# Replacements at the interface of a minibinder and a HAD domain-containing protein

The target was a HAD domain-containing protein from Paraburkholderia.

Target sequence: MRPTDRAVVFLGFDGVLHPVGVPAVDEAFRLIENPDLFVWRRILGRLLAPYPMIRIIVSSDWRRLFDDATLIRLLAPLATRFVGVVERAKRMGSAG

Starting minibinder: MSKLEELKKKAKAKGKKLKGKSFEEVEEEVEKIMDELGVDNVIMISKDGENDYYIFPLGSEEDAEDFVKVIESL

Structure prediction before any mutation:
Amino acid sequence: MRPTDRAVVFLGFDGVLHPVGVPAVDEAFRLIENPDLFVWRRILGRLLAPYPMIRIIVSSDWRRLFDDATLIRLLAPLATRFVGVVERAKRMGSAG
Amino acid sequence: MSKLEELKKKAKAKGKKLKGKSFEEVEEEVEKIMDELGVDNVIMISKDGENDYYIFPLGSEEDAEDFVKVIESL
Repeated sequence: MRPTDRAVVFLGFDGVLHPVGVPAVDEAFRLIENPDLFVWRRILGRLLAPYPMIRIIVSSDWRRLFDDATLIRLLAPLATRFVGVVERAKRMGSAG
Repeated sequence: MSKLEELKKKAKAKGKKLKGKSFEEVEEEVEKIMDELGVDNVIMISKDGENDYYIFPLGSEEDAEDFVKVIESL
């Protein structure tokens, strides 16, 4: 892959950066401390490190709970790749 | 055909209906495609002045390793 090529990851979180079902929020939908969250983030970061042109658009349902600043912080070593979230709401709602 | 060649062919085939679209247009459609395919992430590549898109699941360490191999071969 040449440096002028472009690649974008539409990135989910659950089942991607950590196993499905890891508790992430309390009853007030605030992020809790859980060492099982984001356990695969470092591995993805290491694998992508030679390819700085690869950018990330967050497609996770987490984008409905947290603002961009929080999502960027949660991406940690991948944070500089962040360019946005999937923001389009369907006309019938934003479920899903 | 090698495993890598098969992965590239499948990824390109999944993205075929997106060919030639801008990123803004693809962003609108990729969520629908991900829902139809049952995946939670996808990797899209624009290469050689063409907007060819490869939809490549990224749900495990193995998927990430396969993605990197595919990118290096393009």

All structures and binding effects described here were predicted by computation, not measured.

## The binder's strand and its flanking helices

Step 1 made I45H+K47N in the binder's first strand. Ile45 had only grazed target Arg6 and Ala7, while Lys47 formed a salt bridge with target Asp5 and lay near the like-charged Arg2. The predicted interface was worse than that of the starting design, which remained the current lead. The variant could not be placed reliably on the target. Removing the charge that paired with Asp5 may have contributed.

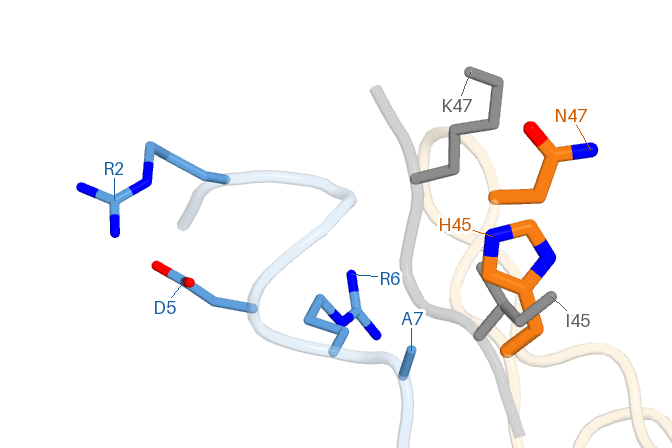
I45H+K47N near target Arg2, Asp5, Arg6 and Ala7, with old side chains gray, new ones orange and target residues blue. Only one of the repeated predictions is pictured each time, with dashes for its possible hydrogen bonds; only those that persist from model to model count as bonds in the text.

Step 2 tried L58M+E72P. Binder Leu58, in a loop, brushed target Val9 and Val16, and Glu72, in the third helix, lay against target Tyr51 and hydrogen-bonded to it. In the model, the pair decreased binding. No dependable pose emerged. Proline cannot make that side-chain hydrogen bond and may also have distorted the helix.

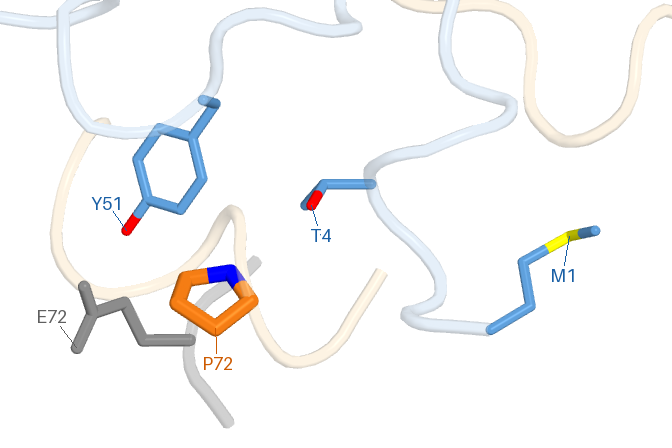
E72P with target Met1, Thr4 and Tyr51.

Step 3 combined E31I+E65W+E72A. Glu31, in the binder's second helix, formed salt bridges with target Arg63 and Arg64, Glu65 had no steady partner, and Glu72 held target Tyr51. The variant was predicted to bind more weakly than the current lead. Its placement was uncertain, possibly because two polar anchors went at once.

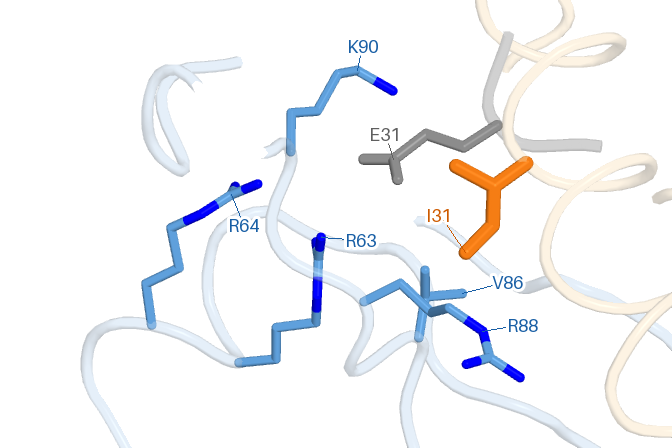
E31I, laid onto the earlier design's pose, near target Arg63, Arg64 and Val86.

Step 4 made I45E+F67Q. Binder Ile45 sat loosely by target Arg6 and Ala7, and Phe67, in the third helix, rested on target Leu48 and Ile54. With these replacements, binding was expected to weaken. The model settled on no clear arrangement. Glutamine was probably a poor match for two hydrophobic partners, although its effect was not isolated.

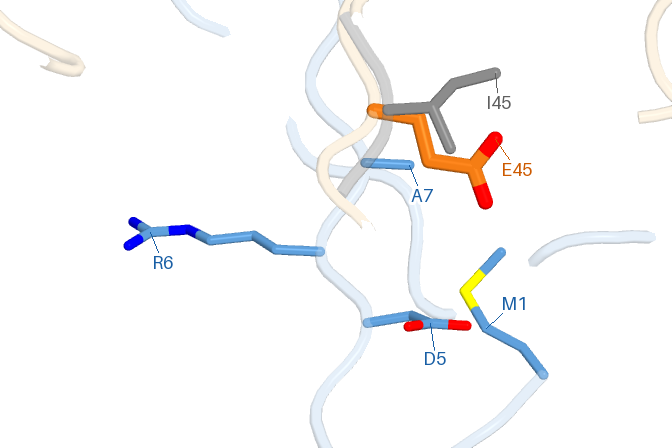
I45E beside target Met1, Asp5, Arg6 and Ala7.

Step 5 introduced E31V+K47Y+A64V. Binder Glu31 paired with target Arg63 and Arg64, Lys47 paired with target Asp5, and Ala64 just reached target Leu44 and Leu47. The computed effect on binding was detrimental. No trustworthy contacts could be read, but neither valine nor tyrosine could have preserved the salt bridges.

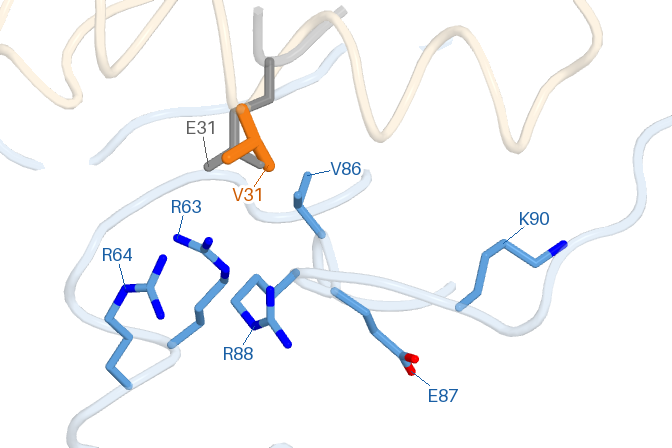
E31V near target Arg63, Arg64, Val86 and Glu87.

Step 6 tested E31D+S46G. Binder Glu31 reached the same two arginines, and Ser46 shared a backbone hydrogen bond with target Arg6. The modelled interface was poorer than the current lead's, and its geometry was doubtful. Aspartate keeps the charge but may have been too short, while glycine may have loosened the strand.

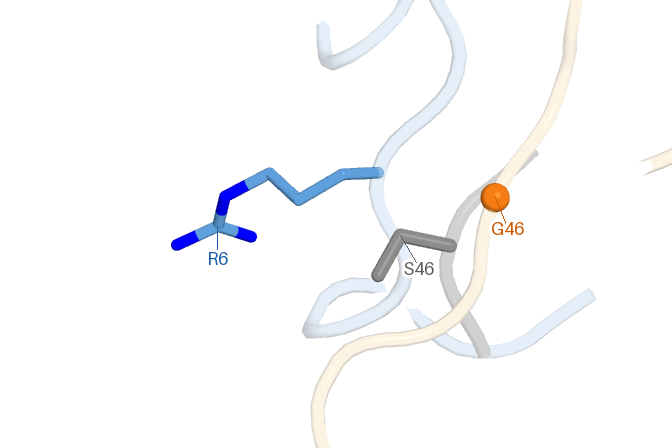
S46G, laid onto the earlier design's pose, beside target Arg6.

Step 7 made E27T+V42N. Binder Glu27 skimmed target Phe10, Ile57, Val85 and Val86. Val42, in the strand, met target Phe10 through both a backbone hydrogen bond and packing. According to the model, the replacements reduced binding. The pose was unresolved. Asparagine is polar and less suited to a strand than valine, so it may have compromised both roles.

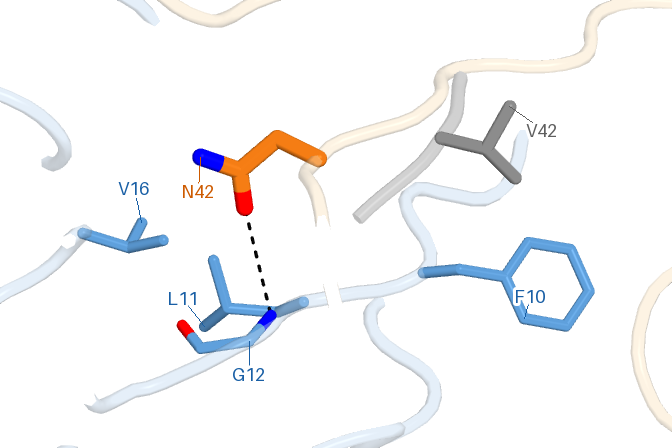
V42N with target Phe10, Leu11, Gly12 and Val16.

Step 8 combined F23L+D48E+E65L. Binder Phe23, in the second helix, leaned on target Val8. Asp48, in a loop, formed a salt bridge with target Arg2 near the like-charged Asp5, and Glu65 had no lasting contact. Predicted binding was weaker than in the current lead. Without a reliable pose, the contacts could not explain why.

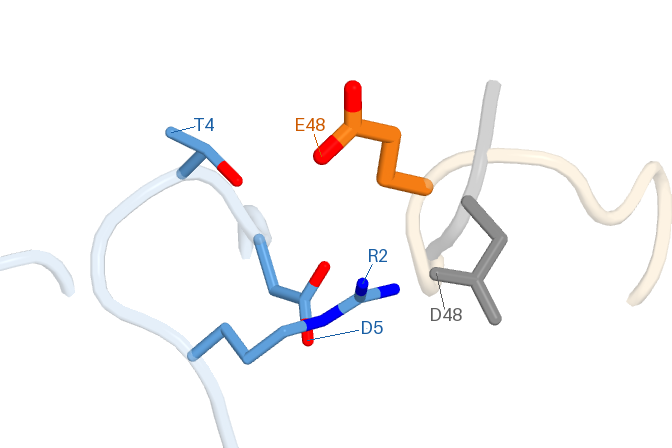
D48E, laid onto the earlier design's pose, near target Arg2, Thr4 and Asp5.

Step 9 tried K47L+E65L, replacing the binder lysine paired with target Asp5 and the unengaged Glu65. The hold on the target was expected to loosen, and the variant found no convincing placement. Every variant lacking Lys47 had fared worse, which suggested that its salt bridge mattered, though it was never replaced alone.

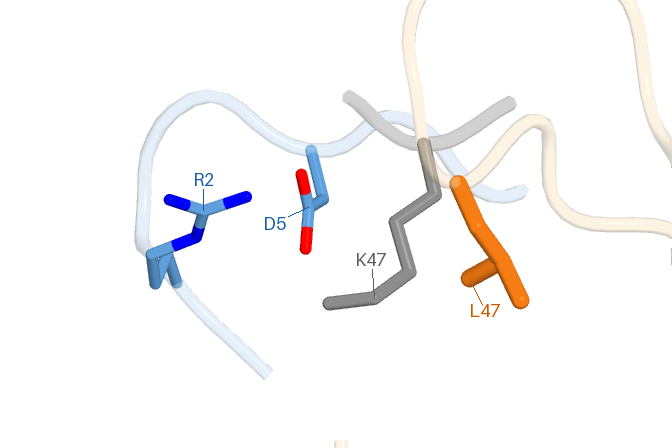
K47L, laid onto the earlier design's pose, beside target Arg2 and Asp5.

## The third helix and the patch around target Tyr51

Step 10 made E61Q+V68L+I71F along the binder's third helix, still on the starting design. Glu61 rested on target Ile43, Val68 on target Tyr51 and Ile71 on target Met1. The predicted effect on binding was favorable, and the variant became the current lead.

Leu68 reached target Leu47 as well as Tyr51, and Phe71 spread across target Met1, Ala7, Tyr51, Met53 and Ile54. Gln61 only brushed target Ile43 and Leu47. Elsewhere, binder Phe23 gained target Phe10, while binder Phe67 lost target Leu48. The larger side chains probably filled this hydrophobic patch better, but no single replacement could be credited.

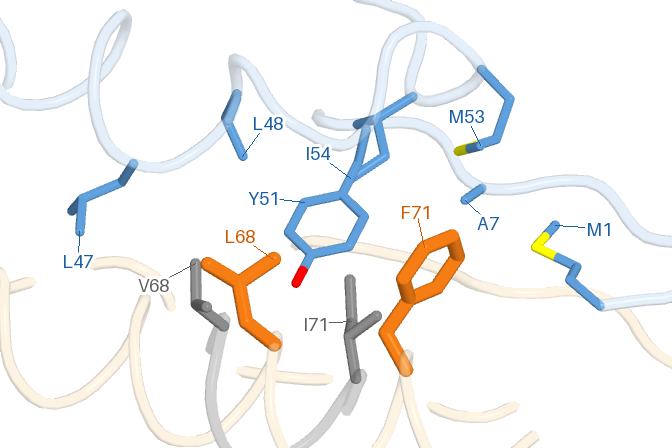
V68L+I71F among target Met1, Ala7, Leu47, Tyr51, Met53 and Ile54.

Step 11 tried S46E+F71Y. Binder Ser46 made its backbone hydrogen bond with target Arg6, and Phe71 covered the patch just described. The predicted interface was better than the current lead's, so both replacements were carried forward.

Glu46 kept the backbone bond and also lay against Arg6, a plausible benefit of a longer, oppositely charged side chain. Tyr71 retained target Met1, Tyr51 and Ile54. Binder Leu74 gained target Met1, and binder Phe23 lost target Phe10. Tyrosine touched less of the patch than phenylalanine had, so broader packing at position 71 did not explain the gain.

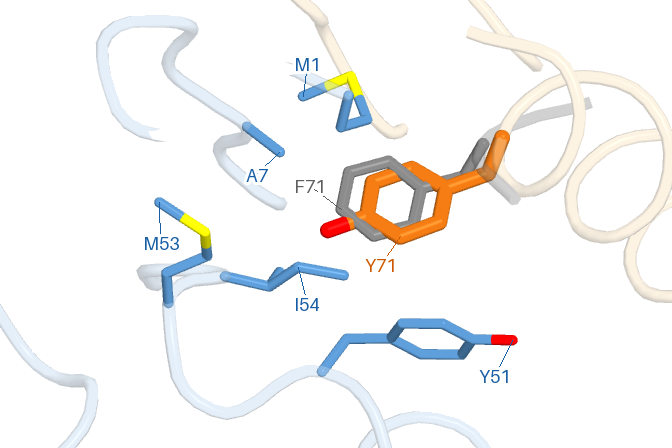
F71Y with target Met1, Ala7, Tyr51, Met53 and Ile54.

## The strand at target Phe10 and Val16, and the helices around it

Step 12 combined N41I+L68V+S73N. Asn41, at the start of the binder's strand, touched target Val16, Leu68 lay on target Tyr51, and Ser73 had no steady partner. In the model, binding decreased greatly, and no credible pose remained. Isoleucine may have crowded the strand's end while valine shortened the reach toward Tyr51.

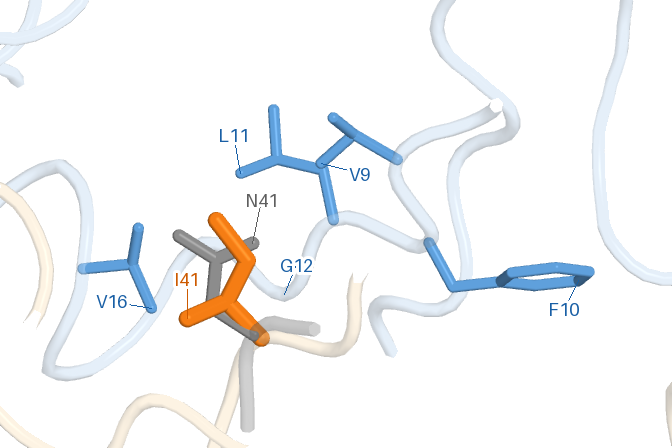
N41I near target Val9, Phe10, Leu11, Gly12 and Val16.

Step 13 made N41L+M44L. Binder Asn41 touched target Val16, while Met44 lay on target Phe10 and shared a backbone hydrogen bond with target Val8. Computed binding was weaker than in the current lead. Leu41 added target Val9 and Leu11, and Leu44 kept methionine's contacts, but binder Val42 lost its packing against Phe10. The extra contacts may have come at the cost of the neighboring residue's fit.

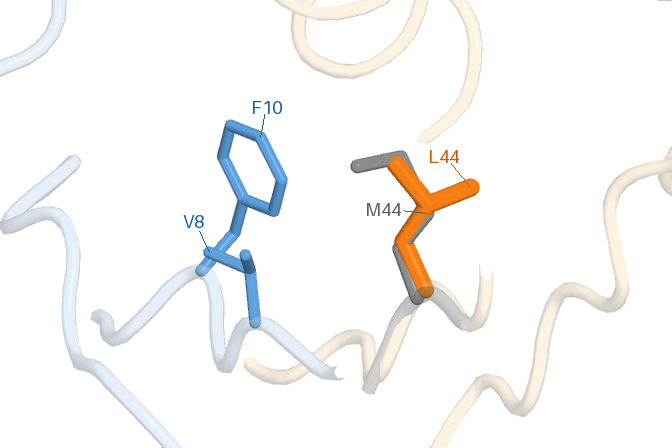
M44L beside target Val8 and Phe10.

Step 14 tested N41L+Y71F. Binder Asn41 met target Val16, and Tyr71 met target Met1, Tyr51 and Ile54. With this pair, binding was expected to weaken sharply. Leu41 touched target Leu11 and Val16, and binder Val42 again lost its packing against target Phe10. Phe71 kept only Tyr51, and binder Leu74 no longer rested on Met1. Phenylalanine had packed broadly in step 10, so its sparse contacts here may have reflected a shift of the whole binder.

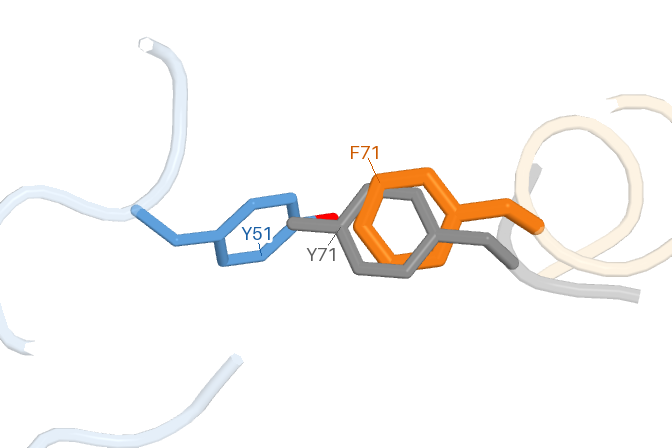
Y71F beside target Tyr51, with the old binder laid onto the new pose.

Step 15 introduced E24K+V30I+L74K. In the binder's second helix, Glu24 had no lasting contact and Val30 rested on target Phe10. The terminal Leu74 held target Met1 through packing and a backbone hydrogen bond. The predicted effect was strongly detrimental. Lys24 formed a salt bridge with target Glu87 and Ile30 added target Val86, but binder Lys74 and Ile45 both let go of Met1. That loss probably outweighed the gains.

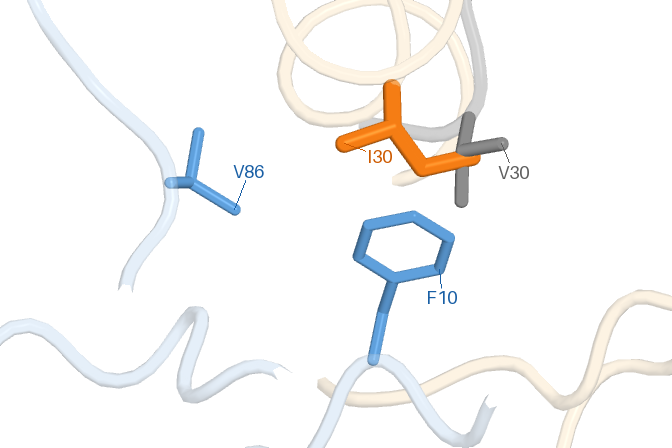
V30I with target Phe10 and Val86.

Step 16 made E31H+L68V+E72Q. Binder Glu31 paired with target Arg63 and touched Val86. Leu68 and Glu72 both lay against target Tyr51, with Glu72 adding a hydrogen bond. The modelled interface was far worse than the current lead's. His31 and Gln72 kept no steady contacts, and Val68 hardly reached Tyr51, so both helices appeared to lose their grip together.

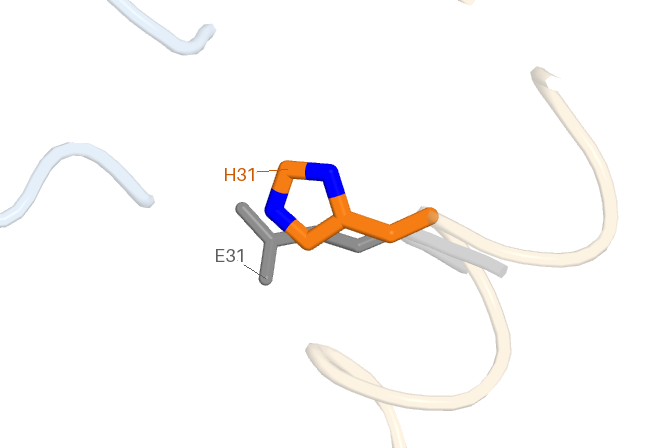
E31H, with the old binder laid onto the new pose and no target residue close enough to be drawn.

Step 17 tried N41G+M44I. Binder Asn41 touched target Val16, and Met44 lay on target Phe10 while bonding to the backbone of target Val8. According to the model, binding increased greatly, and this variant became the current lead.

Gly41 only grazed target Phe10, Gly12 and Val16, and Ile44 kept methionine's contacts. The gains came elsewhere: binder Phe23, Leu58 and Gln61 settled against target Phe10, Val16 and Ile43, respectively, although binder Glu31 lost target Val86. Glycine may have made room for closer seating, and beta-branched isoleucine may have steadied the strand. Their contributions were not separated.

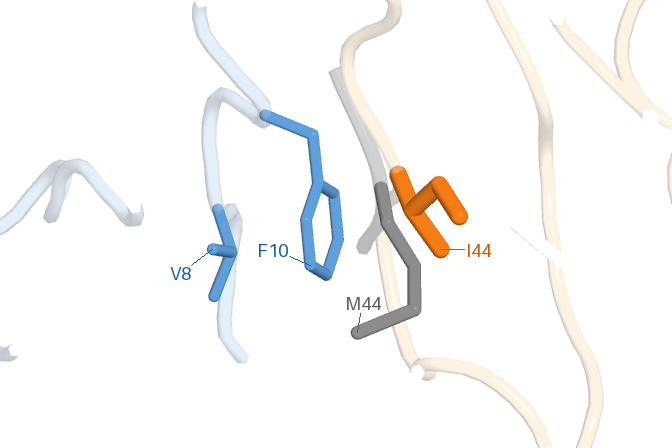
M44I beside target Val8 and Phe10.

Step 18 made I43L+I44N. Binder Ile43 rested on target Val9, and Ile44 held target Phe10 and the backbone of Val8. Predicted binding was far weaker than in the current lead, and the complex could not be modelled with confidence. Removing two beta-branched residues, and offering a polar one to Phe10, probably undermined the strand pairing.

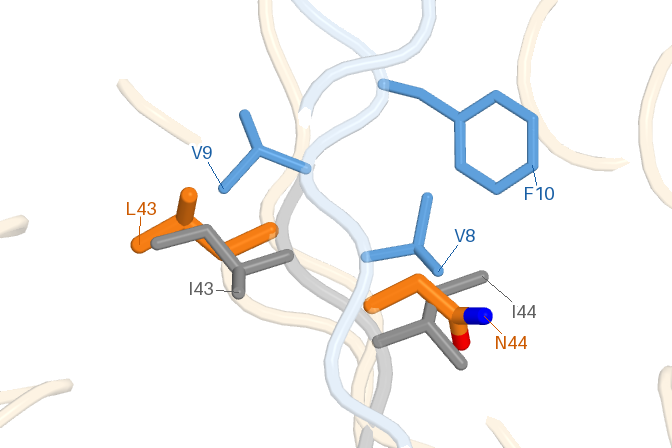
I43L+I44N with target Val8, Val9 and Phe10.

## The whole interface

The best design came from step 17 and was predicted to bind far better than the start. It carried N41G+M44I+S46E+E61Q+V68L+I71Y.

Final sequence: MSKLEELKKKAKAKGKKLKGKSFEEVEEEVEKIMDELGVDGVIIIEKDGENDYYIFPLGSQEDAEDFLKVYESL

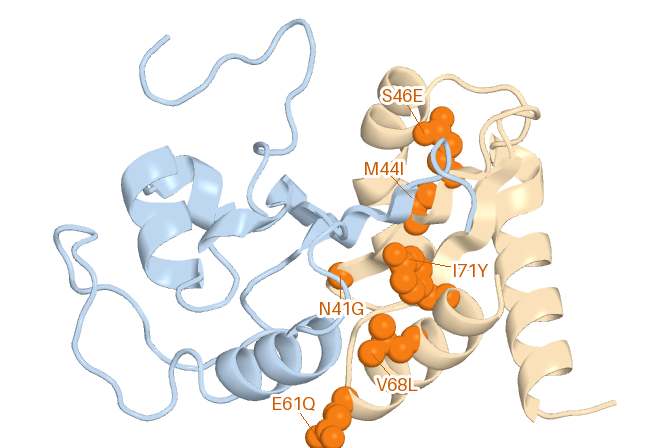
The final complex, with the target pale blue, the binder pale orange and side chains that differ from the start as orange spheres.

The predictions favored a binder that paired a strand with the target, using backbone hydrogen bonds from binder positions 40, 42, 44 and 46 to target Gly12, Phe10, Val8 and Arg6. They favored hydrophobic, beta-branched side chains at binder positions 42 to 44 and glycine at 41, with binder Phe23, Val30 and Met34 gathered around target Phe10.

On the third helix, the preferred combination was binder Phe67, Leu68 and Tyr71 over the patch formed by target Leu47, Tyr51 and Ile54. Binder Glu72 hydrogen-bonded to Tyr51, and the terminal Leu74 held target Met1. Complementary charges completed the interface, with binder Glu31, Glu46 and Lys47 meeting target Arg63, Arg6 and Asp5, respectively.

The predictions disfavored variants with bulky hydrophobic residues at binder position 41, polar residues at 42, 44 or 67, lysine at 74, or replacements of Glu31, Lys47 or Glu72. Because every step changed several residues, these preferences remained inferences. New contacts alone were a poor guide to predicted binding when established ones were lost elsewhere.